The target was a Fic family protein from Bacteroides.

Target sequence: RFMFFCLQSNRRVFGFTMCTLSDAYEAVSVDDIIETSNHFIAFDYLLDTIDEPLSGKLIKELHRILKTGTADATKAWFNVGDWKRLPNEVGGTQTVMPQQVDTEITRLNDRYNSTFDVTFEDIIEYHYHFEKIHPFQDGNGSVGRLILFRECLRHNIVPFIIDERHKQFYYRGLREFATTRGYLLDTCLSAQDTYTTWVKYFYPE

Starting 73-residue minibinder: MDDVEEEIEELISSGKVSPRERALLQFLLNARRIARKFGRIFPERFGGSSSSWSDEELDRFSLFIVIIIVEFF

The predicted pose of the binder on its target:
Amino acid sequence: RFMFFCLQSNRRVFGFTMCTLSDAYEAVSVDDIIETSNHFIAFDYLLDTIDEPLSGKLIKELHRILKTGTADATKAWFNVGDWKRLPNEVGGTQTVMPQQVDTEITRLNDRYNSTFDVTFEDIIEYHYHFEKIHPFQDGNGSVGRLILFRECLRHNIVPFIIDERHKQFYYRGLREFATTRGYLLDTCLSAQDTYTTWVKYFYPE
Amino acid sequence: MDDVEEEIEELISSGKVSPRERALLQFLLNARRIARKFGRIFPERFGGSSSSWSDEELDRFSLFIVIIIVEFF
């Protein structure tokens, strides 16, 4: 719809950018403004730290950036920038208990950081295990997908975003990864193709 | 900072824009900053060196960054 228009003046893309933002935030609340601003800051942070191996500190900092100033940050049981305090579930399935989160994240990071020549599949498998641990009280999806994007960039792999069209297949892929790895991998490959199309559309040679 | 960004900064500081408009203009400044950082860090992955980007190239890559941020929501 606004995917691409031939530039008729050097400022037409600027106008579409403003329209895109205006449409996305038509009934903008204070929380929506805060969350969007936090995502820009999180992207700055992931780019500024792009050469660093994954660590508990880095993961907690992404969460702190994303949740600072949000409604969740006002709740006494919600740790901003730290592991969850209360047990939680993903899709009715028990996740790692709060007292075990730090150990499990450290073990996951140690295994991943020891991998020579990290592949697309290694990054997706890390993402699966991260979401299975479910280390935060909320925001696990957002942090996990930022890490997914970041690790693709760091290892010179085309990154991707889980858009609305991929979302249900992505959740199925996570749910069934232990028995059928192909569902999540195929969904991520499809999202990667979409990302590549976006790059070609916005920056044609 | 280029001429477009100077104009945006003047609009933001003028007090003539609503709080919503100020937020959207700030998001645009953020998107342009991130686009330059992307281009500096990954010059070969996105169609060339960011050090020589024209205004049009920056505008297009900034729109790409906006779309990425919107889709994360």
């Amino acid at each position: 719809r606004f995917m691409f228009f031939c530039l008729q003046s050097n400022r037409r893309v600027f106008g579409f950018t403003m329209c895109t933002l205006s449409d996305a935030y038509e009934a903008v609340s204070v929380d929506d403004i805060i969350e969007t601003s936090n995502h820009f800051i999180a992207f700055d942070y992931l780019l500024d730290t792009i050469d660093e191996p994954l660590s508990g500190k880095l993961i907690k900092e992404l969460h702190r950036i994303l949740k600072t100033g949000t409604a969740d940050a006002t709740k006494a049981w919600f740790n901003v920038g730290d592991w969850k305090r209360l047990p939680n579930e993903v899709g009715g399935t028990q996740t790692v208990m709060p007292q075990q989160v730090d150990t499990e994240i450290t073990r996951l990071n140690d295994r991943y950081n020891s991998t020579f020549d990290v592949t697309f599949e290694d990054i997706i498998e890390y993402h699966y295990h991260f979401e299975k641990i479910h280390p935060f009280q909320d925001g696990n999806g957002s942090v996990g997908r930022l890490i997914l994007f970041r690790e693709c960039l760091r290892h010179n792999i085309v990154p991707f975003i889980i858009d609305e069209r991929h979302k249900q297949f992505y959740y199925r892929g996570l749910r069934e990864f232990a028995t059928t790895r192909g569902y999540l991998l195929d969904t991520c490959l499809s999202a990667q193709d979409t990302y590549t199309t976006w790059v070609k559309y916005f920056y044609p040679e | 900072m280029d001429d477009v960004e100077e104009e945006i900064e003047e609009l933001i500081s003028s007090g003539k824009v609503s709080p919503r408009e100020r937020a959207l203009l700030q998001f645009l400044l953020n998107a342009r900053r991130i686009a330059r950082k992307f281009g500096r860090i990954f010059p070969e992955r996105f169609g060339g060196s960011s050090s020589s980007w024209s205004d049009e190239e920056l505008d297009r890559f900034s729109l790409f960054i906006v779309i990425i941020i919107v889709e994360f929501f």

All structures were predictions, and every effect on binding was judged from those computed complexes, not from measurement.

The first step, Phe27Met/Ala31Ile/Phe72Trp, was predicted to be deleterious relative to the starting design. In the binder's second helix, Met27 gave up the target's Ile33 and Thr36 while reaching Tyr25, and Ile31 added target Leu21. In the third helix, Phe72 had nestled among the target's His39, Phe43, Arg145, Leu146 and Ile161, whereas Trp72 kept only Arg145. The indole may have been too large for that site, but the replacements were not tested separately.

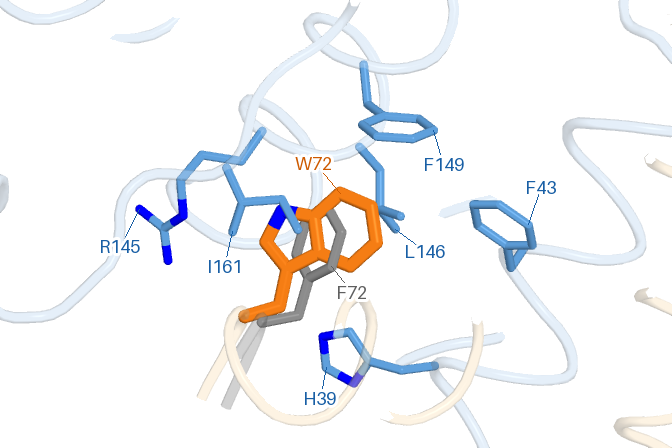
Phe72Trp beside target His39, Phe43, Arg145, Leu146 and Ile161, with the old side chain gray, the new one orange and target residues blue. Only one of the repeated predictions is pictured each time, with dashes for its possible hydrogen bonds; the text counts only contacts that most of the models share.

With Ile34His, the modelled interface deteriorated sharply. Ile34, in the second helix, had rested against the target's Phe40, and with histidine there the binder could no longer be placed reliably. A polar ring probably suited this hydrophobic contact poorly.

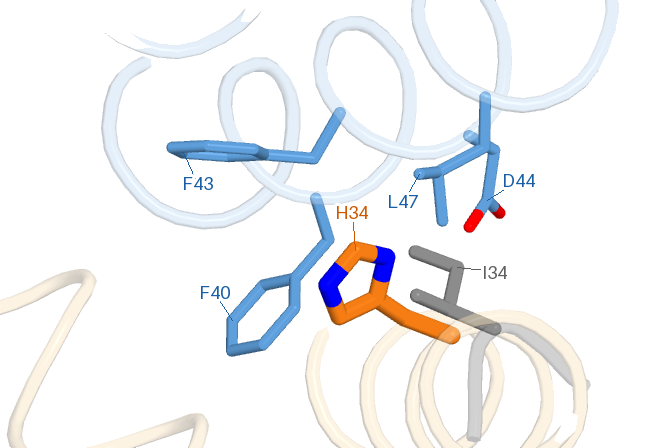
Ile34His near target Phe40, Phe43, Asp44 and Leu47.

Leu24Phe was predicted to be very harmful. Earlier in the same helix, Leu24 had fitted against the target's Leu21, Ser22 and Tyr25, of which phenylalanine retained only Leu21. The binder's Arg20 also lost its hydrogen bonds to target Ser22. Hydrophobicity alone was evidently not enough, and the rigid ring may have pushed this end of the helix out of place.

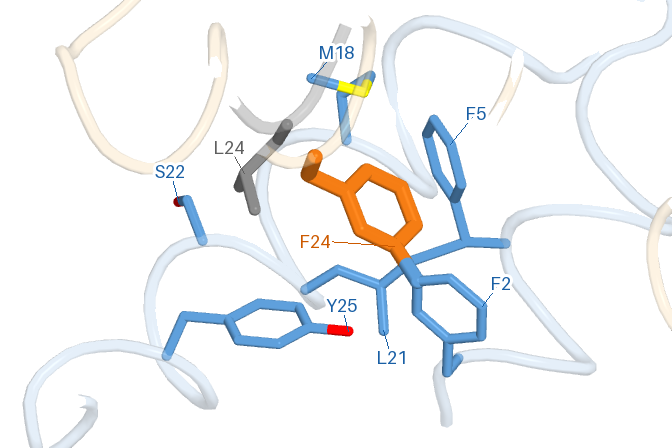
Leu24Phe near target Leu21, Ser22 and Tyr25.

The next step, Arg20Tyr/Phe27Leu/Phe38Trp, was predicted to be deleterious. Tyr20 preserved the hydrogen bonds to target Ser22, and Trp38, near the far end of the second helix, exchanged target Leu153 for Phe43. Like methionine before it, Leu27 touched the target's Tyr25 but missed Ile33 and Thr36. That suggested a need for a broad side chain at 27, although the other replacements could also have contributed.

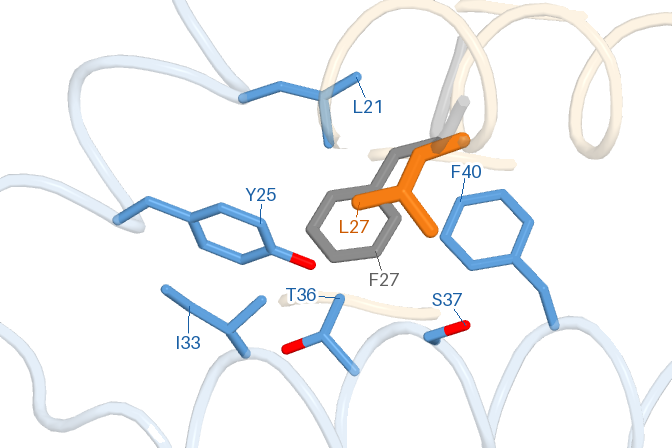
Phe27Leu among target Leu21, Tyr25, Ile33, Thr36, Ser37 and Phe40.

The modelled interface also deteriorated with Arg20Glu/Phe27Val. Glu20 only grazed the target's Tyr25 and made none of arginine's hydrogen bonds. Val27 kept target Leu21 and Phe40 but fell short of Ile33, Thr36 and Ser37. Both side chains were shorter than the originals and both shed contacts, so the cost could not be assigned to either.

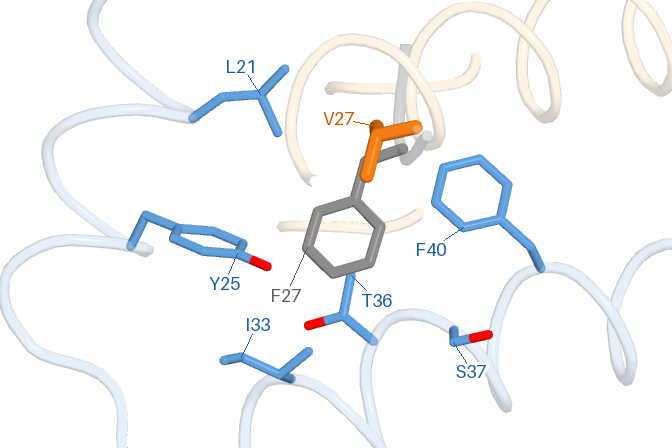
Phe27Val among target Leu21, Tyr25, Ile33, Thr36, Ser37 and Phe40.

Phe73Arg was predicted to be beneficial and became the working design. At the binder's C-terminus, phenylalanine had touched the target's Tyr25, Glu35 and Thr36, while arginine contacted only Thr36. Elsewhere, binder Ile34 gained target Phe43, and binder Phe42 gained Leu47 and Ile50. A positive charge plausibly suited the nearby acidic Asp32 and Glu35 of the target, but no salt bridge appeared in this model, and the local contacts did not explain the gain.

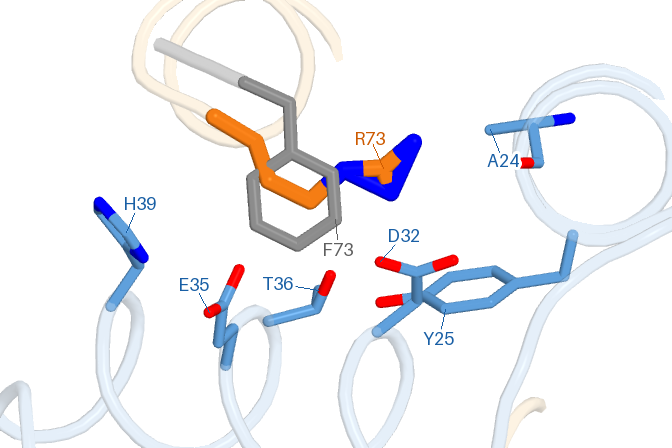
Phe73Arg near target Tyr25, Asp32, Glu35 and Thr36.

Next door, Phe72Lys was predicted to be neutral and was not kept. In the working design, Phe72 lay against the target's Phe43, Arg145, Leu146, Phe149 and Ile161. Lysine kept Leu146, touched His39 and hydrogen-bonded to the backbone of Arg145. Its flexible chain and new polar contact may have offset the lost packing, so an aromatic ring did not seem essential here.

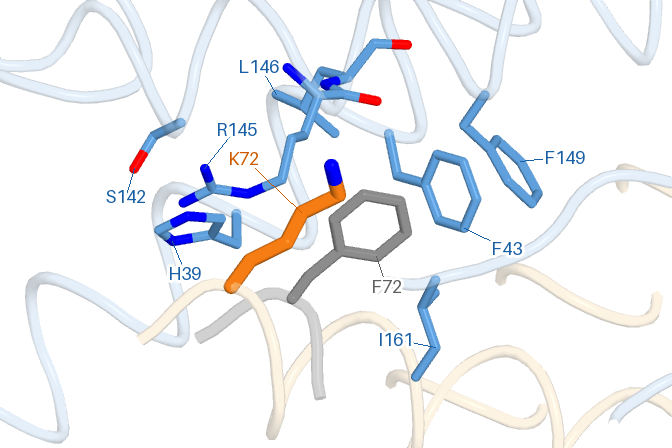
Phe72Lys near target His39, Phe43, Arg145, Leu146, Phe149 and Ile161.

Lys37Ile made the modelled interface deteriorate severely. From the second helix, Lys37 had formed salt bridges with the target's Asp44 and Asp48 while lying against Leu47. Isoleucine preserved only the Leu47 contact. This single replacement pointed strongly to the value of a positive charge facing the target's aspartates.

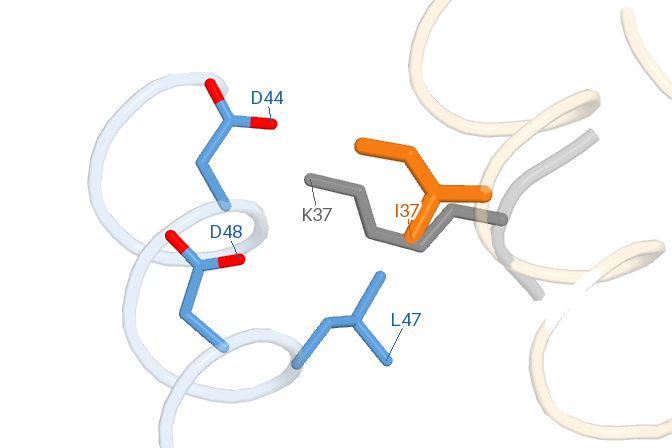
Lys37Ile beside target Asp44, Leu47 and Asp48.

Phe42Val was predicted to be harmful. In the loop after the second helix, Phe42 had covered the target's Leu47, Ile50 and Leu153, but valine made no persistent contact. The binder's Arg45 found new polar partners, including a salt bridge to target Asp51, which apparently did not compensate. Valine was probably too short to reach this edge of the interface.

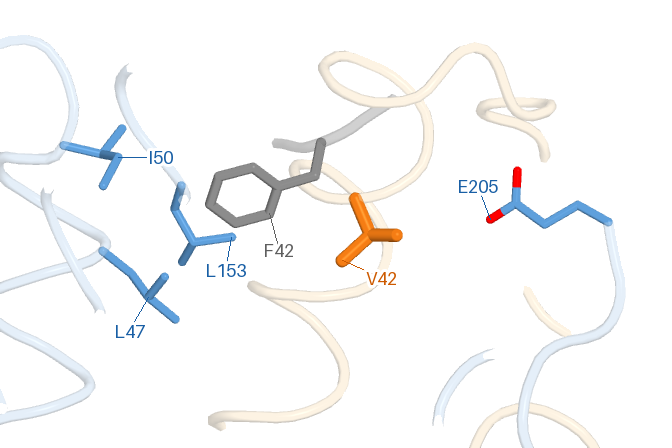
Phe42Val near target Leu47, Ile50 and Leu153.

For Ile41Ala/Phe61Leu, the predicted effect was strongly deleterious. At the end of the second helix, Ala41 lost isoleucine's contact with target Leu47, and neighbouring Phe42 came away from target Leu47 and Ile50. In the third helix, Leu61 still touched target Tyr203 and added a hydrogen bond through its backbone. The loss of packing around Leu47 was the likelier cause, though this step did not isolate it.

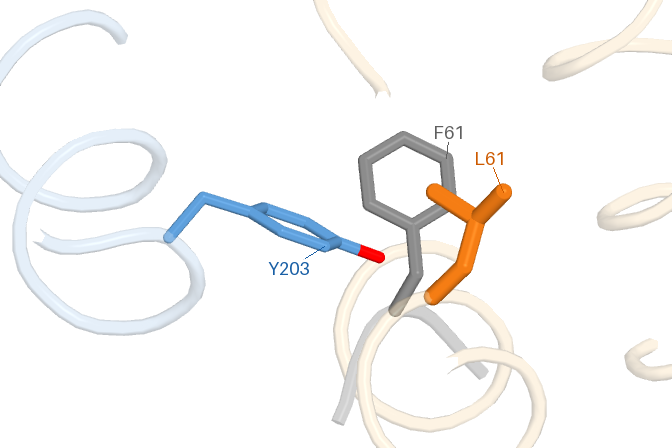
Phe61Leu beside target Tyr203.

The modelled interface improved with Phe27Trp/Phe42His/Phe61Arg, and all three replacements entered the working design. Trp27 kept phenylalanine's contacts with the target's Leu21, Tyr25, Ile33, Thr36, Ser37 and Phe40, and added a hydrogen bond to Ser37. An indole offers both a broad face and a hydrogen-bond donor, which would suit this partly polar surface. His42 only brushed target Leu153 and Asn156, so full hydrophobic cover from that position was dispensable in this combination. Arg61 stayed against target Tyr203, and the binder's Arg20 gained a salt bridge to target Glu26. Trp27 offered the most obvious explanation, but the benefit belonged to the set.

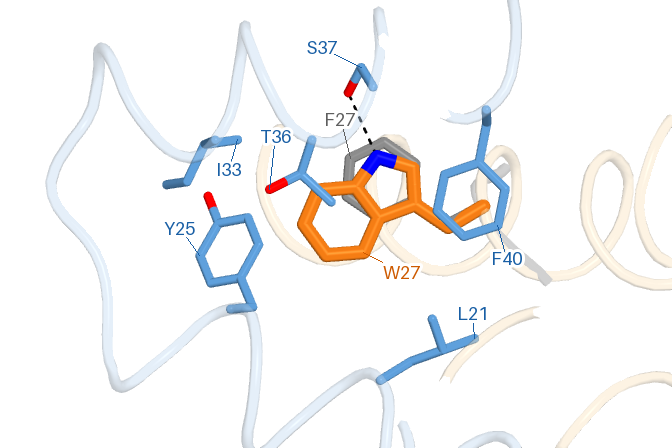
Phe27Trp among target Leu21, Tyr25, Ile33, Thr36, Ser37 and Phe40.

Phe64Tyr was predicted to be harmful. From the third helix, both rings contacted the target's Tyr195, Trp198, Val199, Phe202 and Tyr203, and tyrosine added a hydrogen bond to Tyr195. The local contacts therefore did not account for the outcome. Burying a hydroxyl in this aromatic cluster may have cost more than the bond returned.

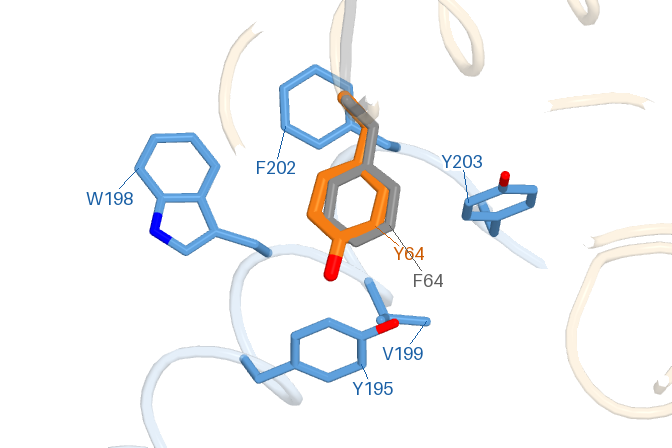
Phe64Tyr among target Tyr195, Trp198, Val199, Phe202 and Tyr203.

Glu21Leu/Ile69Asp was predicted to be highly deleterious, leaving no dependable model of the complex. Glu21, early in the second helix, had touched target Phe2, while Ile69, in the third, had lain against the target's His39, Phe40 and Phe43. Putting a carboxylate against those rings seemed the more damaging change, although Leu21 was never tried alone.

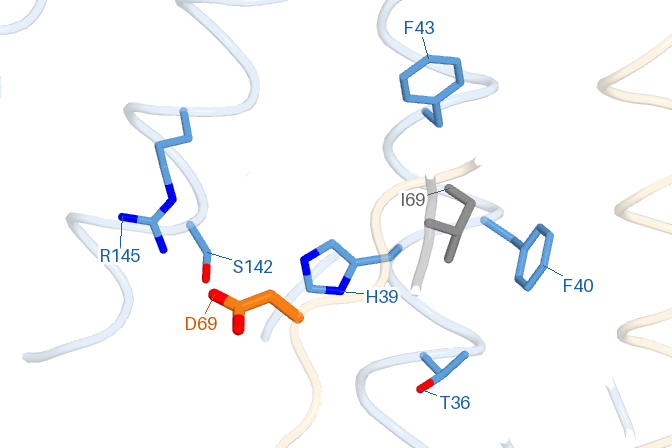
Ile69Asp, laid onto the earlier design's pose, near target His39, Phe40 and Phe43.

With Leu24Lys/Leu25Glu/Ile34Leu, the modelled interface deteriorated and the binder shifted on the target. Lys24 lost the target's Phe2, Leu21 and Ser22, retaining only Tyr25, and Glu25 withdrew from target Phe2 and Phe5. Leu34 kept isoleucine's contacts with target Phe40, Phe43 and Asp44. The charges introduced against a largely hydrophobic surface were thus more suspect than the conservative replacement at 34.

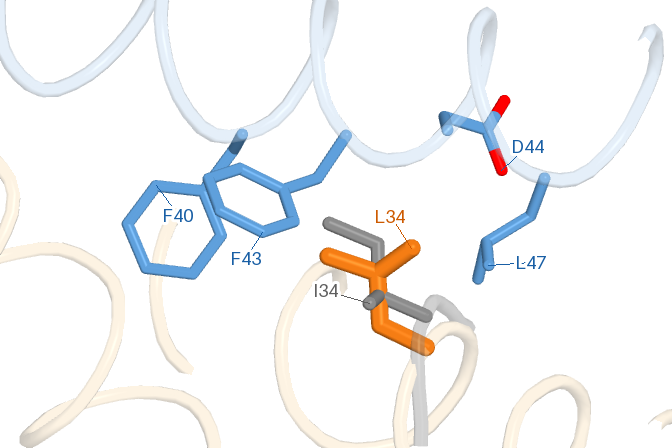
Ile34Leu beside target Phe40, Phe43, Asp44 and Leu47.

The step Phe38Ala/Ile41Gln/Arg61Asn was predicted to be very harmful, and the binder's position became uncertain. Phe38 had filled the space among the target's Phe43, Leu47, Phe149 and Leu153, with Ile41 also on Leu47 and Arg61 against Tyr203. Alanine and glutamine presumably stripped much of the hydrophobic cover from the Leu47 patch, though a contribution from Asn61 could not be excluded.

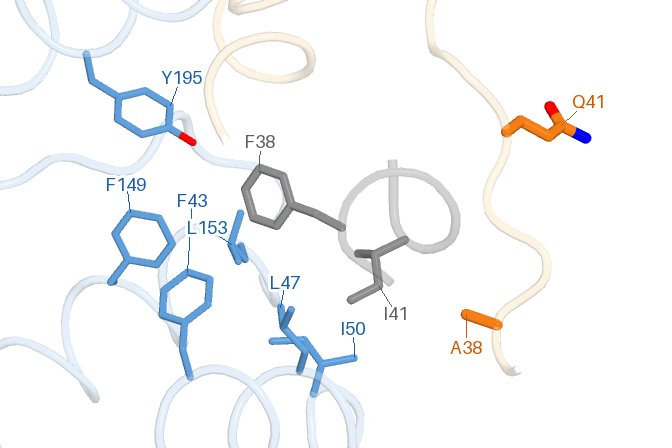
Phe38Ala/Ile41Gln, laid onto the earlier design's pose, near target Phe43, Leu47, Ile50, Phe149 and Leu153.

Phe38Lys/Asp55Leu/Leu63Phe likewise had a strongly deleterious predicted effect, with no trustworthy placement of the binder. Lys38 would have brought a charge into the same hydrophobic patch. In the third helix, Asp55 had only skimmed the target's Asn10 and Val13, whereas Leu63 had sat against Phe16, Thr20 and Phe202, where a larger ring might have been crowded. Either Lys38 or Phe63 could plausibly have disrupted the fit.

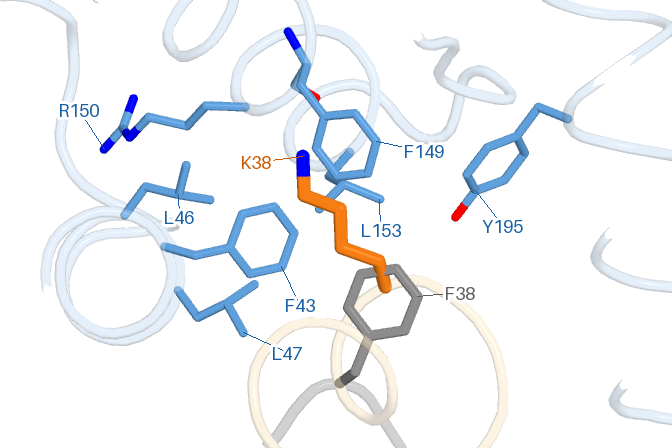
Phe38Lys, laid onto the earlier design's pose, near target Phe43, Leu47, Phe149 and Leu153.

Phe46Tyr/Glu71Arg was predicted to be helpful, and both replacements joined the working design. In the loop between the second and third helices, Phe46 had touched only the target's Tyr203. Tyr46 also reached Val199 and Tyr195, hydrogen-bonding to the latter. Near the binder's C-terminus, Arg71 lay against target Trp198 as glutamate had, perhaps more favourably, since cations interact well with aromatic faces. Binder Asp55 also formed a salt bridge with target Arg11. A hydroxyl may have been easier to accommodate in the loop than at position 64, but the effects of Tyr46 and Arg71 were not separated.

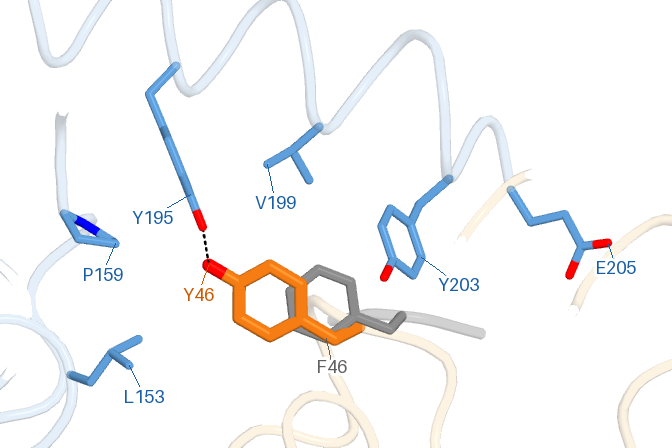
Phe46Tyr near target Tyr195, Val199 and Tyr203.

Arg20Met/Leu28Gln/Val66Met was predicted to be harmless but brought no gain, and the working design stayed as it was. Met20 traded arginine's contacts with the target's Ser22, Tyr25 and Glu26 for Ile33. Gln28, in the middle of the second helix, left target Phe14 and Met18 and scarcely reached Val13. In the third helix, Met66 moved from target Thr20 and Leu21 to Phe40. The binder shifted as a whole, and the new arrangement may have compensated for the lost contacts.

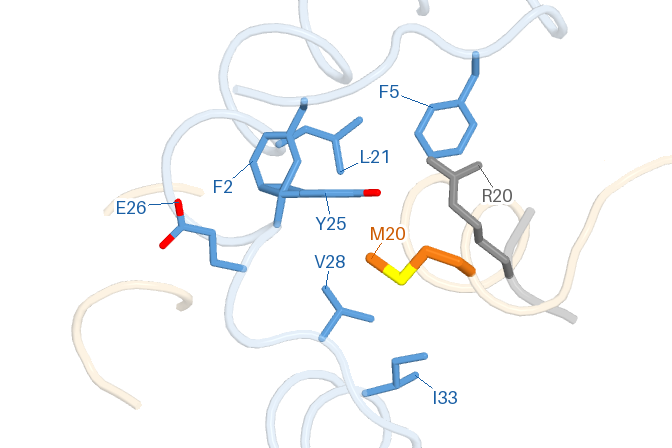
Arg20Met near target Tyr25, Glu26 and Ile33.

The best design overall carried Phe27Trp/Phe42His/Phe46Tyr/Phe61Arg/Glu71Arg/Phe73Arg. Its interface was confidently modelled and predicted to be far better than that of the starting design. In this model, Arg73 did form a salt bridge with target Asp32 and a hydrogen bond to Thr36, and His42 hydrogen-bonded to target Asn156 and the backbone of Leu153.

Final sequence: MDDVEEEIEELISSGKVSPRERALLQWLLNARRIARKFGRIHPERYGGSSSSWSDEELDRRSLFIVIIIVRFR

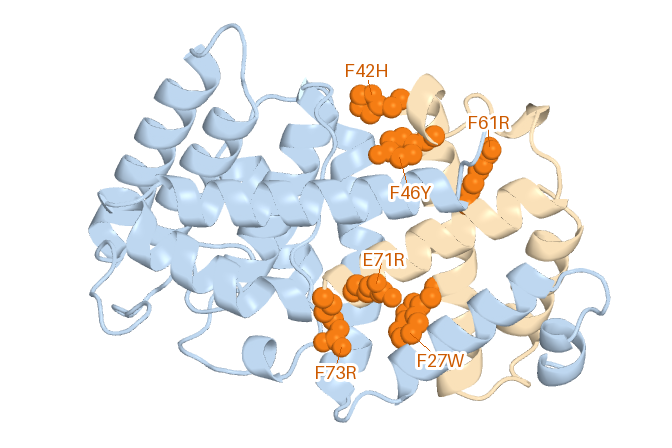
The whole final complex, with the target pale blue, the binder pale orange and side chains that differ from the start as orange spheres.

For this target, the predictions favoured closely fitted hydrophobic side chains along the binder's second and third helices. The clearest evidence came from single replacements, which supported Leu24 against target Leu21 and Tyr25, Ile34 against target Phe40, and Phe64 in the cluster around target Trp198. Combined replacements also pointed to a large aromatic at 27, with tryptophan able to hydrogen-bond to target Ser37, to Phe38 and Ile41 over target Leu47, to Leu25 by target Phe2 and Phe5, and to Ile69 against target Phe40 and Phe43.

Around that core, the models favoured positive charge facing the target's acidic residues, above all Lys37 at Asp44 and Asp48, and also Arg73 near Asp32. Polar rings at loop positions 42 and 46 and arginines at 61 and 71 were favoured as parts of combinations. Position 72 accepted lysine, and 20, 28 and 66 tolerated being changed together. The predictions argued against removing the charge at 37, shrinking 27, 38, 41 or 42 to small side chains, putting a bulky ring at 24, and introducing polar or charged groups into the hydrophobic core, even where, as at 64, they made a new hydrogen bond.